Client: The target is the rRNA small subunit methyltransferase F RNA-binding PUA-like domain-containing protein, from Archaea, and the binder is a nanobody. Residues are numbered sequentially along each chain.
Target: MQKLKILNTREKRNILDSLKQIYDFNDKLDGVLFLSSKQKLFLLTGGFDVIEKGEERQLRIDKAGLYIGKVMPDGIRLSVEGSQLIGPSAKKNILEISDEQVEPWVKGEDLELNESQQGGYYLVKHKKDFLGCTRIVRGTAQNLISKNRRIKTLNI
Starting nanobody: QVQLQESGGGLVAAGGSLRLSCAASGNVPNLQLMGWYRQAPGKERELVASITDDGTTNYADSVKGRFTISRDNAKNTVYLAMASLKPEDTAVYYCAAAMQFLGGYDVSDPGNYAYWGQGTQVTVSS

Here is the predicted structure of the unmutated complex.
Amino acid sequence: MQKLKILNTREKRNILDSLKQIYDFNDKLDGVLFLSSKQKLFLLTGGFDVIEKGEERQLRIDKAGLYIGKVMPDGIRLSVEGSQLIGPSAKKNILEISDEQVEPWVKGEDLELNESQQGGYYLVKHKKDFLGCTRIVRGTAQNLISKNRRIKTLNI
Amino acid sequence: QVQLQESGGGLVAAGGSLRLSCAASGNVPNLQLMGWYRQAPGKERELVASITDDGTTNYADSVKGRFTISRDNAKNTVYLAMASLKPEDTAVYYCAAAMQFLGGYDVSDPGNYAYWGQGTQVTVSS
Repeated sequence: MQKLKILNTREKRNILDSLKQIYDFNDKLDGVLFLSSKQKLFLLTGGFDVIEKGEERQLRIDKAGLYIGKVMPDGIRLSVEGSQLIGPSAKKNILEISDEQVEPWVKGEDLELNESQQGGYYLVKHKKDFLGCTRIVRGTAQNLISKNRRIKTLNI
Repeated sequence: QVQLQESGGGLVAAGGSLRLSCAASGNVPNLQLMGWYRQAPGKERELVASITDDGTTNYADSVKGRFTISRDNAKNTVYLAMASLKPEDTAVYYCAAAMQFLGGYDVSDPGNYAYWGQGTQVTVSS
């Protein structure tokens, strides 16, 4: 069970400000935000227990929170679930992909873009569906590595 | 997207003062953390000072009481006022910044900064 830090009101506002700056997301995140030691961001809307051990308060969660993304020095790298939560209220940095691009994308391939795109983090969208987050670098939409593939690239 | 440009470096006698500036340009987000690193020849890059967007500062022990970090959020600019300079302060000074700063971030870990300047040379003669 990983240790999670409860984000206070200021830290939650910082996250919301970043989502606004990157994705023009202007809605609320109902629930409590938690941050792991690996900078993974979780949202919990259900019940939880706080266990005090000495000077520290530790969270015991009866249900797993929703993994919504990873906090990066240059933004927030949303998970698939995070993109589905954030995307419907986002108005900026949305990469619409074609029917032909869906299969390569869900298989974990990068996408080569035909159009000039400003670099940065984007939500990947096909029709009404949000399919995660990409980082666009020099005309390539990088497929952000799923848990099953991340181990092979962590030595960079 | 974000470019950091340092200025104000140069040659100064021991005991002297310099003021470094670093301006962010481009499509600049709110930079929750800005700071100064330095690298002397043959040494690793090390934190000198950091400052958050609400003004909370951190200093390396070696510069406390001599250096002051400040920022102008409206100009996206961070400053390092250096006083009582010693030859040991000779290094290339780098501006660094991050969009995100949350609890659990080590301000002395360069991996927690997304943006870096080209560096400015500070040389302190005996």
Structures and outcomes alike are computed by a prediction model, and no experiment has tested them. Is Q100E+Y105W+Y115R, all in CDR3, expected to increase the affinity of the binder for the target?

Consultant: No; a large decrease is expected, so the starting design stays the incumbent. There, the binder's Q100 hydrogen-bonds to the target's S18 and touches V71 and M72, while Y105 rests on Q39 and Y115 on D74. In the variant, none of the three new side chains is placed with confidence. The acid at 100 may suit the apolar V71 and M72 poorly, but the swaps come together and can't be judged singly.

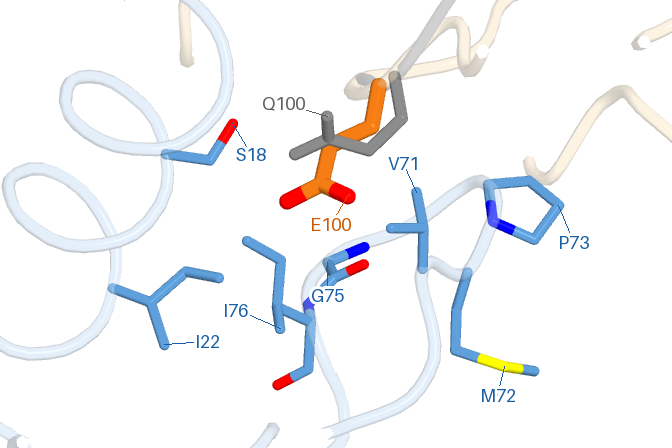
Q100E with the variant laid onto the earlier design's pose, near the target's S18, V71 and M72; old side chain gray, new one orange, target residues blue. Each close-up shows one of several predicted models, with close polar atoms joined by dashes; some don't hold up in repeat predictions, and the text doesn't count them.

Client: What's the effect of L102F+Y105A+G111P, again all in CDR3, on binding to the target?

Consultant: Negative, by prediction, and the incumbent stays. The binder's F102 keeps all of L102's neighbors on the target: E11, I15, L35 and V71. A105 has almost lost Y105's contact with Q39, which fits the loss of a large ring. Position 111 only grazes P73 before and after. Elsewhere, the backbone of Q100 now pairs with that of P73, while G103's backbone hydrogen bond to E11 goes. Which swap does the harm is unresolved.

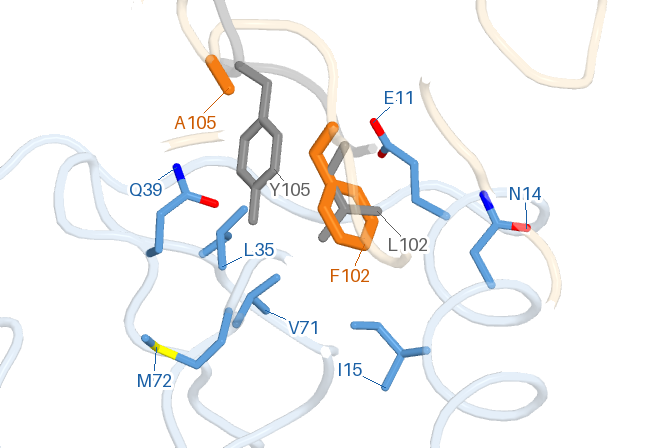
L102F and Y105A, with the target's E11, I15, L35, Q39 and V71.

Client: Tell me whether Q32K+Q100F+Y105S affects how the binder binds the target. Q32 is in CDR1, the other two in CDR3.

Consultant: It seems to: binding is predicted to weaken greatly, and the incumbent is kept. Before the swaps, the binder's Q32 lies against the target's N14, Q100 bonds to S18 beside V71 and M72, and Y105 covers Q39. Afterwards the model can't settle where any of the three sits. Serine gives up tyrosine's ring at 105, a plausible cost, though the trio doesn't show how the loss divides.

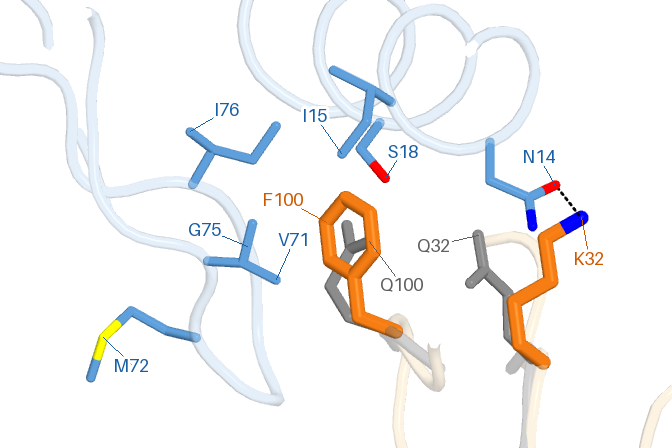
Q32K and Q100F, with the target's N14, S18, V71 and M72.

Client: How would A98L, at the start of CDR3, change the binder's engagement with the target?

Consultant: It is predicted to weaken engagement severely, so the incumbent remains. The binder's A98 sits against the target's P73, and L98 still does. The one listed loss is nearby, where G103's backbone no longer hydrogen-bonds to E11. These contacts hardly explain so large a drop; perhaps the bulkier leucine is crowded in a place that suits a small side chain.

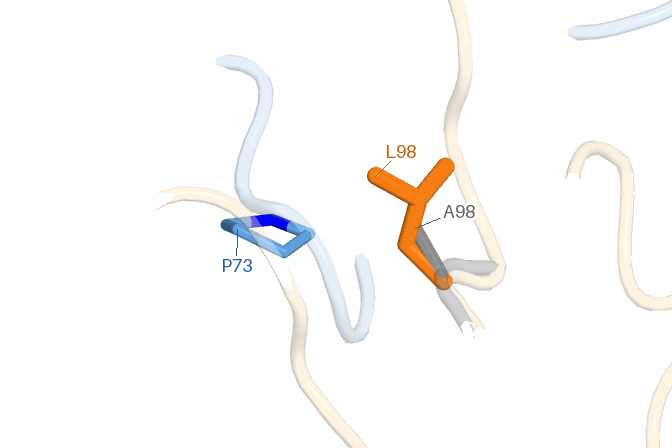
A98L, with the target's P73.

Client: I'd like to know whether the P29F variant, changed in CDR1, loses or gains affinity relative to the incumbent.

Consultant: It gains affinity, by prediction, and becomes the new incumbent. The binder's P29 only skims the target's Q21, whereas F29 lies against it and adds a backbone hydrogen bond to it. The larger side chain probably offers more surface to Q21. In CDR3, Q100's backbone now pairs with P73's, while M99 leaves S18 and G103 loses its backbone bond to E11. The prediction improves despite those losses.

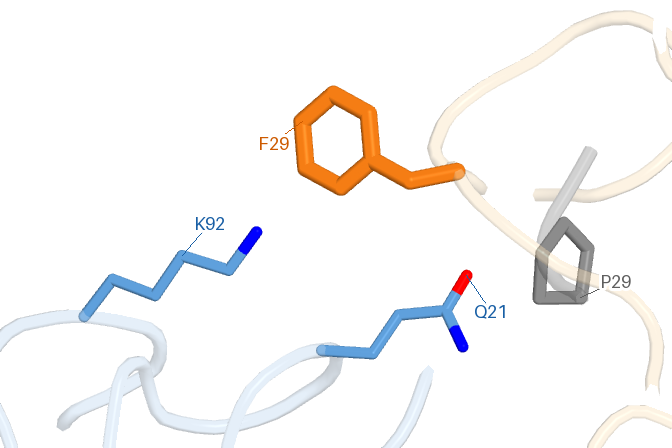
P29F, with the target's Q21 and K92.

Client: Does the Q32R variant, also in CDR1, retain less affinity for the target than the incumbent?

Consultant: Yes, it is predicted to retain far less, and P29F stays the incumbent. The binder's Q32 hydrogen-bonds to the target's S18 and to the backbone of N14, and rests on N14. R32 holds on to N14 but not S18. Its neighbors suffer too: N30 and F101 lose backbone hydrogen bonds, to Q21 and N14 respectively, and M99 leaves I22. Arginine is longer and charged, which may disturb a spot that glutamine fits.

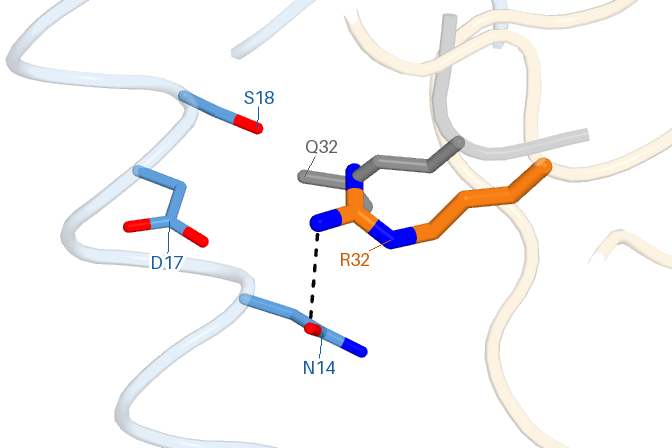
Q32R, with the target's N14, D17 and S18.

Client: Is G104S, in CDR3, expected to increase the affinity of the binder for the target?

Consultant: Yes, an increase is expected, and the swap is carried forward beside P29F. The binder's G104 has no lasting contact with the target; S104 reaches K5. Glycine has no side chain to offer, so even a small polar one may help here. The listed price is that L102 no longer touches V71.

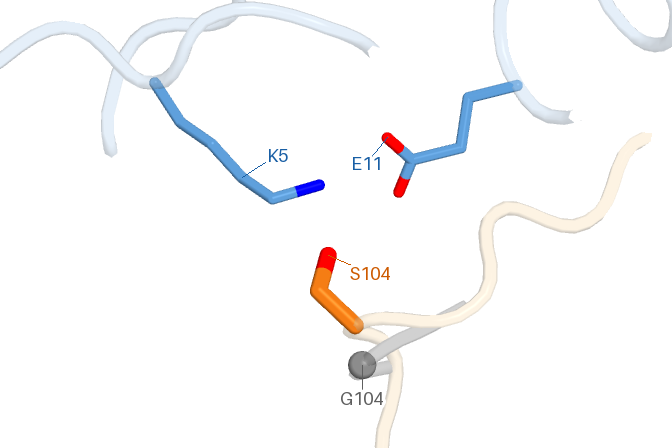
G104S, with the target's K5 and E11.

Client: What's the effect of F29Y+L102I+Y105W on binding to the target? The first is in CDR1, the others in CDR3.

Consultant: Neutral, by prediction; the incumbent is unchanged. The binder's Y29 keeps both the contact with the target's Q21 and the backbone hydrogen bond to it. I102 holds the same E11, I15 and L35 as L102. W105 keeps Y105's hydrogen bond to Q39 and its touch on V71, giving up L35 for M72 and P73. Elsewhere Q1 gains G119 and Q100 loses I15. The swaps are similar in character, which may be why little changes overall.

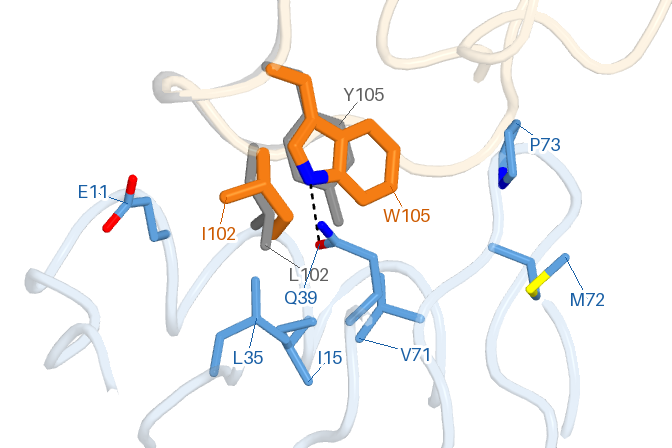
L102I and Y105W, with the target's E11, I15, L35, Q39, M72 and P73.

Client: Tell me whether F29A+T56V+L102Y affects how the binder binds the target. These fall in CDR1, CDR2 and CDR3 in turn.

Consultant: It seems to: binding is predicted to weaken greatly, and the incumbent stays. The binder's A29 drops F29's backbone hydrogen bond and all but a trace of its contact with the target's Q21, as expected of so small a side chain. T56 only brushes R10, and V56 misses it. Y102 keeps I15 and L35 and trades E11 for V71. N27 also leaves Q118, and Q100 leaves I15. The blame can't be split among the three.

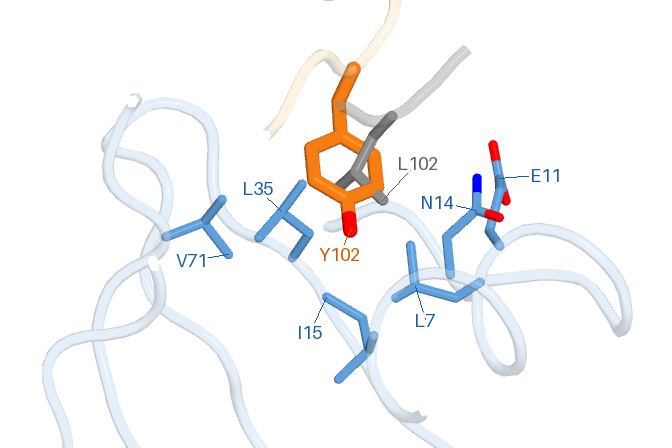
L102Y, with the target's E11, I15, L35 and V71.

Client: How would F101D, in CDR3, change the binder's engagement with the target?

Consultant: It is predicted to weaken engagement severely, leaving the incumbent in place. The binder's F101 has one listed contact, a backbone hydrogen bond to the target's N14, and D101 can't be placed reliably. That bond doesn't involve the side chain, so the contacts don't say why the swap costs so much. Replacing a large apolar ring with a small charged group may unsettle the loop itself.

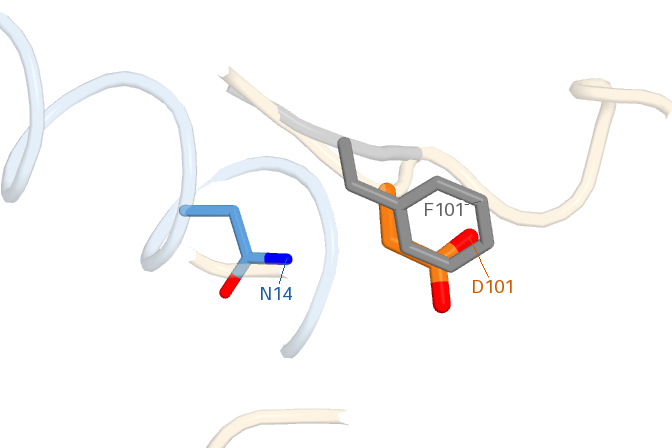
F101D with the variant laid onto the earlier design's pose, near the target's N14.

Client: Does Y115V, late in CDR3, lose or gain affinity relative to the incumbent?

Consultant: It loses affinity, by a wide margin in the prediction, and the incumbent is kept. The binder's Y115 lies against the target's D74; with V115 the model no longer finds a dependable arrangement. Valine is smaller and has neither ring nor hydroxyl, so it probably can't cover D74 as tyrosine does.

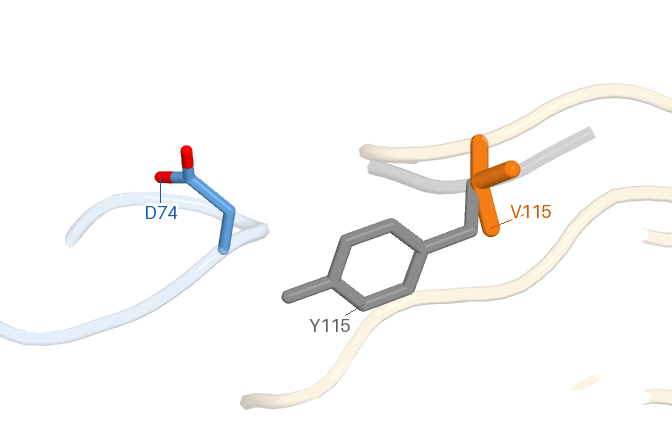
Y115V, with the target's D74.

Client: Does the Q100S variant, in CDR3, retain less affinity for the target than the incumbent?

Consultant: No, it is predicted to retain about the same, so the incumbent doesn't change. The binder's Q100 touches the target's I15, V71 and G75, hydrogen-bonds to S18 and pairs backbone to backbone with P73. S100 keeps both hydrogen bonds and adds one to the backbone of G75, but loses the broader contact. Q32 also drops a hydrogen bond to N14. Polar gains and lost surface may roughly cancel.

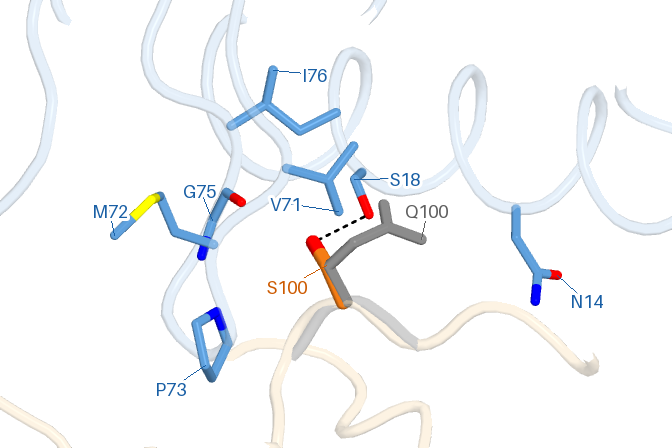
Q100S, with the target's S18, V71, P73 and G75.

Client: Is N30R, in CDR1, expected to increase the affinity of the binder for the target?

Consultant: No; a decrease is expected, and the incumbent stays. The binder's position 30 hydrogen-bonds to the target's Q21 through its backbone, and R30 still does. The new side chain adds no contact of its own, while N27 leaves Q118 and Q100 leaves I15. A long, charged group without a partner here is a likely burden.

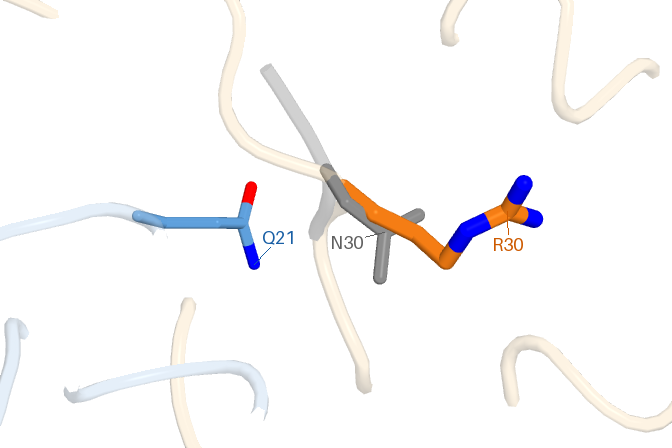
N30R, with the target's Q21.

Client: What's the effect of Q100F, this time alone, on binding to the target?

Consultant: Negative, and strongly so in the prediction; the incumbent holds. The binder's F100 stays against the target's I15 and V71 and adds S18 and I76, but the hydrogen bond to S18 and the backbone pairing with P73 both vanish. In CDR1, N27 leaves Q118, N30 loses its backbone bond to Q21, and Q32 loses one to N14's backbone. The ring is apolar enough for this patch but may be too bulky to let the loop keep its place.

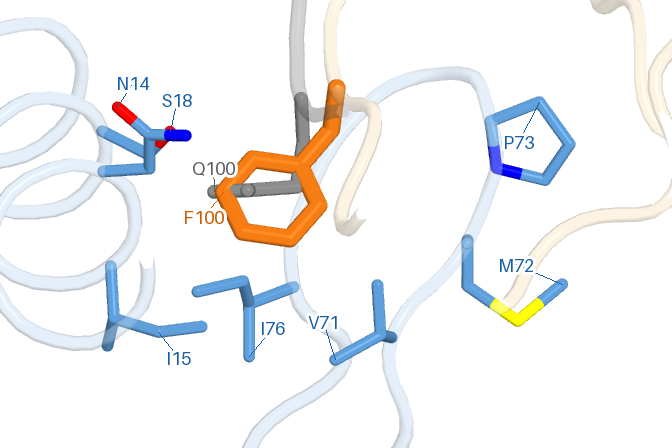
Q100F, with the target's I15, S18, V71, P73 and I76.

Client: Tell me whether A98S+L102Y+G111L, all in CDR3, affects how the binder binds the target.

Consultant: It seems to: binding is predicted to weaken greatly, and the incumbent remains. The binder's A98 rests on the target's P73, L102 on E11, I15 and L35, and G111 just grazes P73. None of the replacements is confidently placed. Tyrosine brings a polar hydroxyl where leucine is wholly apolar, which may count against it, but the trio doesn't isolate any swap.

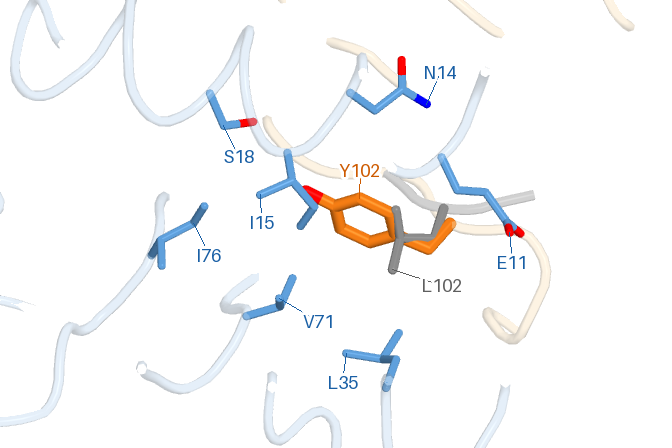
L102Y, with the target's E11, I15, L35 and V71.

Client: How would M99H, in CDR3, change the binder's engagement with the target?

Consultant: It is predicted to weaken engagement severely, so the incumbent is retained. The binder's M99 touches the target's Q21, I22 and D74, and its backbone pairs with that of P73. For H99 the model offers no trustworthy position. Histidine is more polar than methionine, so it is probably a poorer match for I22.

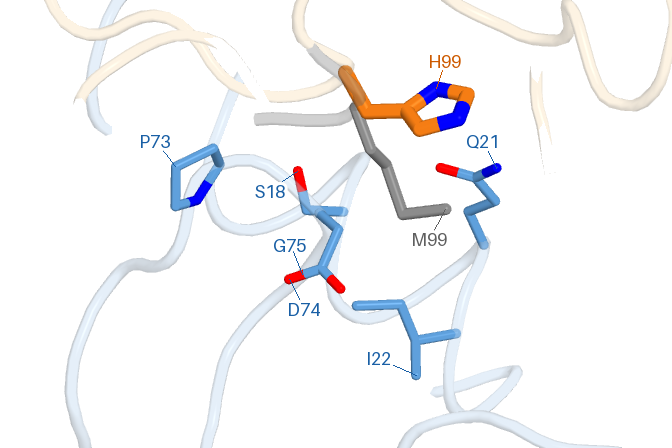
M99H, with the target's Q21, I22, P73 and D74.

Client: Does D54G, in CDR2, lose or gain affinity relative to the incumbent?

Consultant: It loses affinity, by prediction, and the incumbent stays. The binder's D54 forms a salt bridge with the target's R10; G54 has no side chain and makes no lasting contact. M99 regains S18, but N27 leaves Q118, F29 loses its backbone bond to Q21, and Q32 loses one to N14. Losing the charge pairing is the likeliest reason.

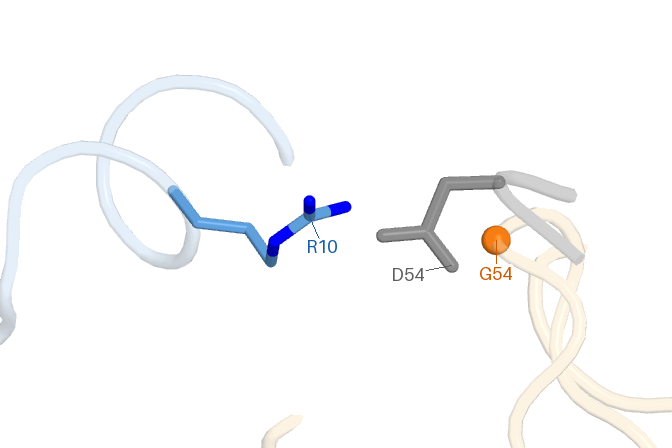
D54G, with the target's R10.

Client: Does the N27T+F29E+Q100L variant, with two swaps in CDR1 and one in CDR3, retain less affinity for the target than the incumbent?

Consultant: No, it is predicted to hold more, and all three swaps are carried forward. The binder's T27 still touches the target's Q118, and E29 keeps F29's contact with Q21 and the backbone bond to it. L100 gives up Q100's hydrogen bond to S18 but keeps the backbone pairing with P73, and now touches N14, I15, S18, V71, G75 and I76. S104 gains a backbone hydrogen bond to E11, while Y105 leaves Q39 and Q32 loses its bond to S18. Leucine's apolar side chain plausibly suits this patch, though the trio doesn't prove it is the source of the gain.

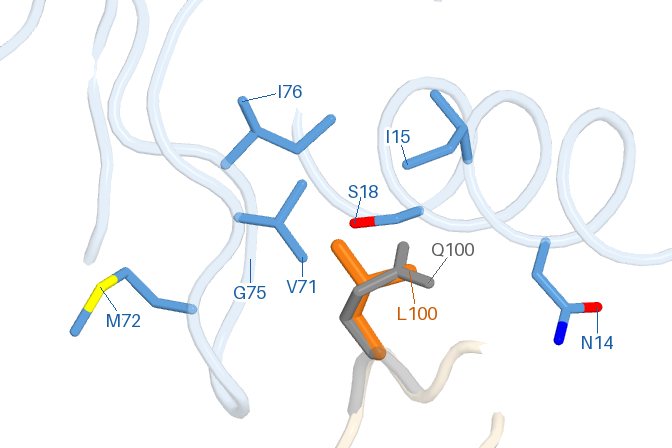
Q100L, with the target's N14, I15, S18, V71, G75 and I76.

Client: Which design stands as the best overall?

Consultant: The last variant, which differs from the start by N27T, P29E, Q100L and G104S. Its predicted affinity is far better than the starting design's, and its interface is modelled with confidence.
Final nanobody: QVQLQESGGGLVAAGGSLRLSCAASGTVENLQLMGWYRQAPGKERELVASITDDGTTNYADSVKGRFTISRDNAKNTVYLAMASLKPEDTAVYYCAAAMLFLGSYDVSDPGNYAYWGQGTQVTVSS

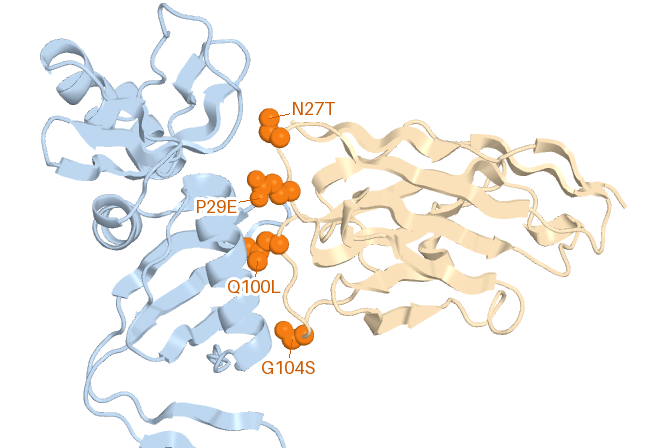
The whole final complex, target pale blue and binder pale orange, with the side chains that differ from the start as orange spheres.

Client: So what does this target want from a binder?

Consultant: The predictions favor a CDR3 that lays apolar side chains along the target's I15, I22 and V71. At the binder's 99, methionine suits; histidine is strongly disfavored. At 100, leucine appears in the best design and serine is neutral, but phenylalanine alone costs a great deal. At 102, leucine is the safe choice: isoleucine appears in a neutral trio, phenylalanine and tyrosine only in losing ones.

Small is favored at 98, against P73, where leucine fares badly. Tyrosine is favored at 115, beside D74, and phenylalanine at 101, though its contacts don't explain why. At 105 an aromatic looks prudent, but every test there was mixed with other swaps. Serine at 104 helps, near K5 and E11.

In CDR1, glutamine at 32 serves N14, and arginine there is costly. Asparagine at 30 is better than arginine. Position 29 should keep its hold on Q21: phenylalanine improves on proline, and glutamate keeps the same contacts in the best design. In CDR2, an acid at 54 answers R10.

What to avoid, then, is extra bulk at 98 or 100, long charged side chains at 30 or 32, and the loss of the acid at 54 or the tyrosine at 115.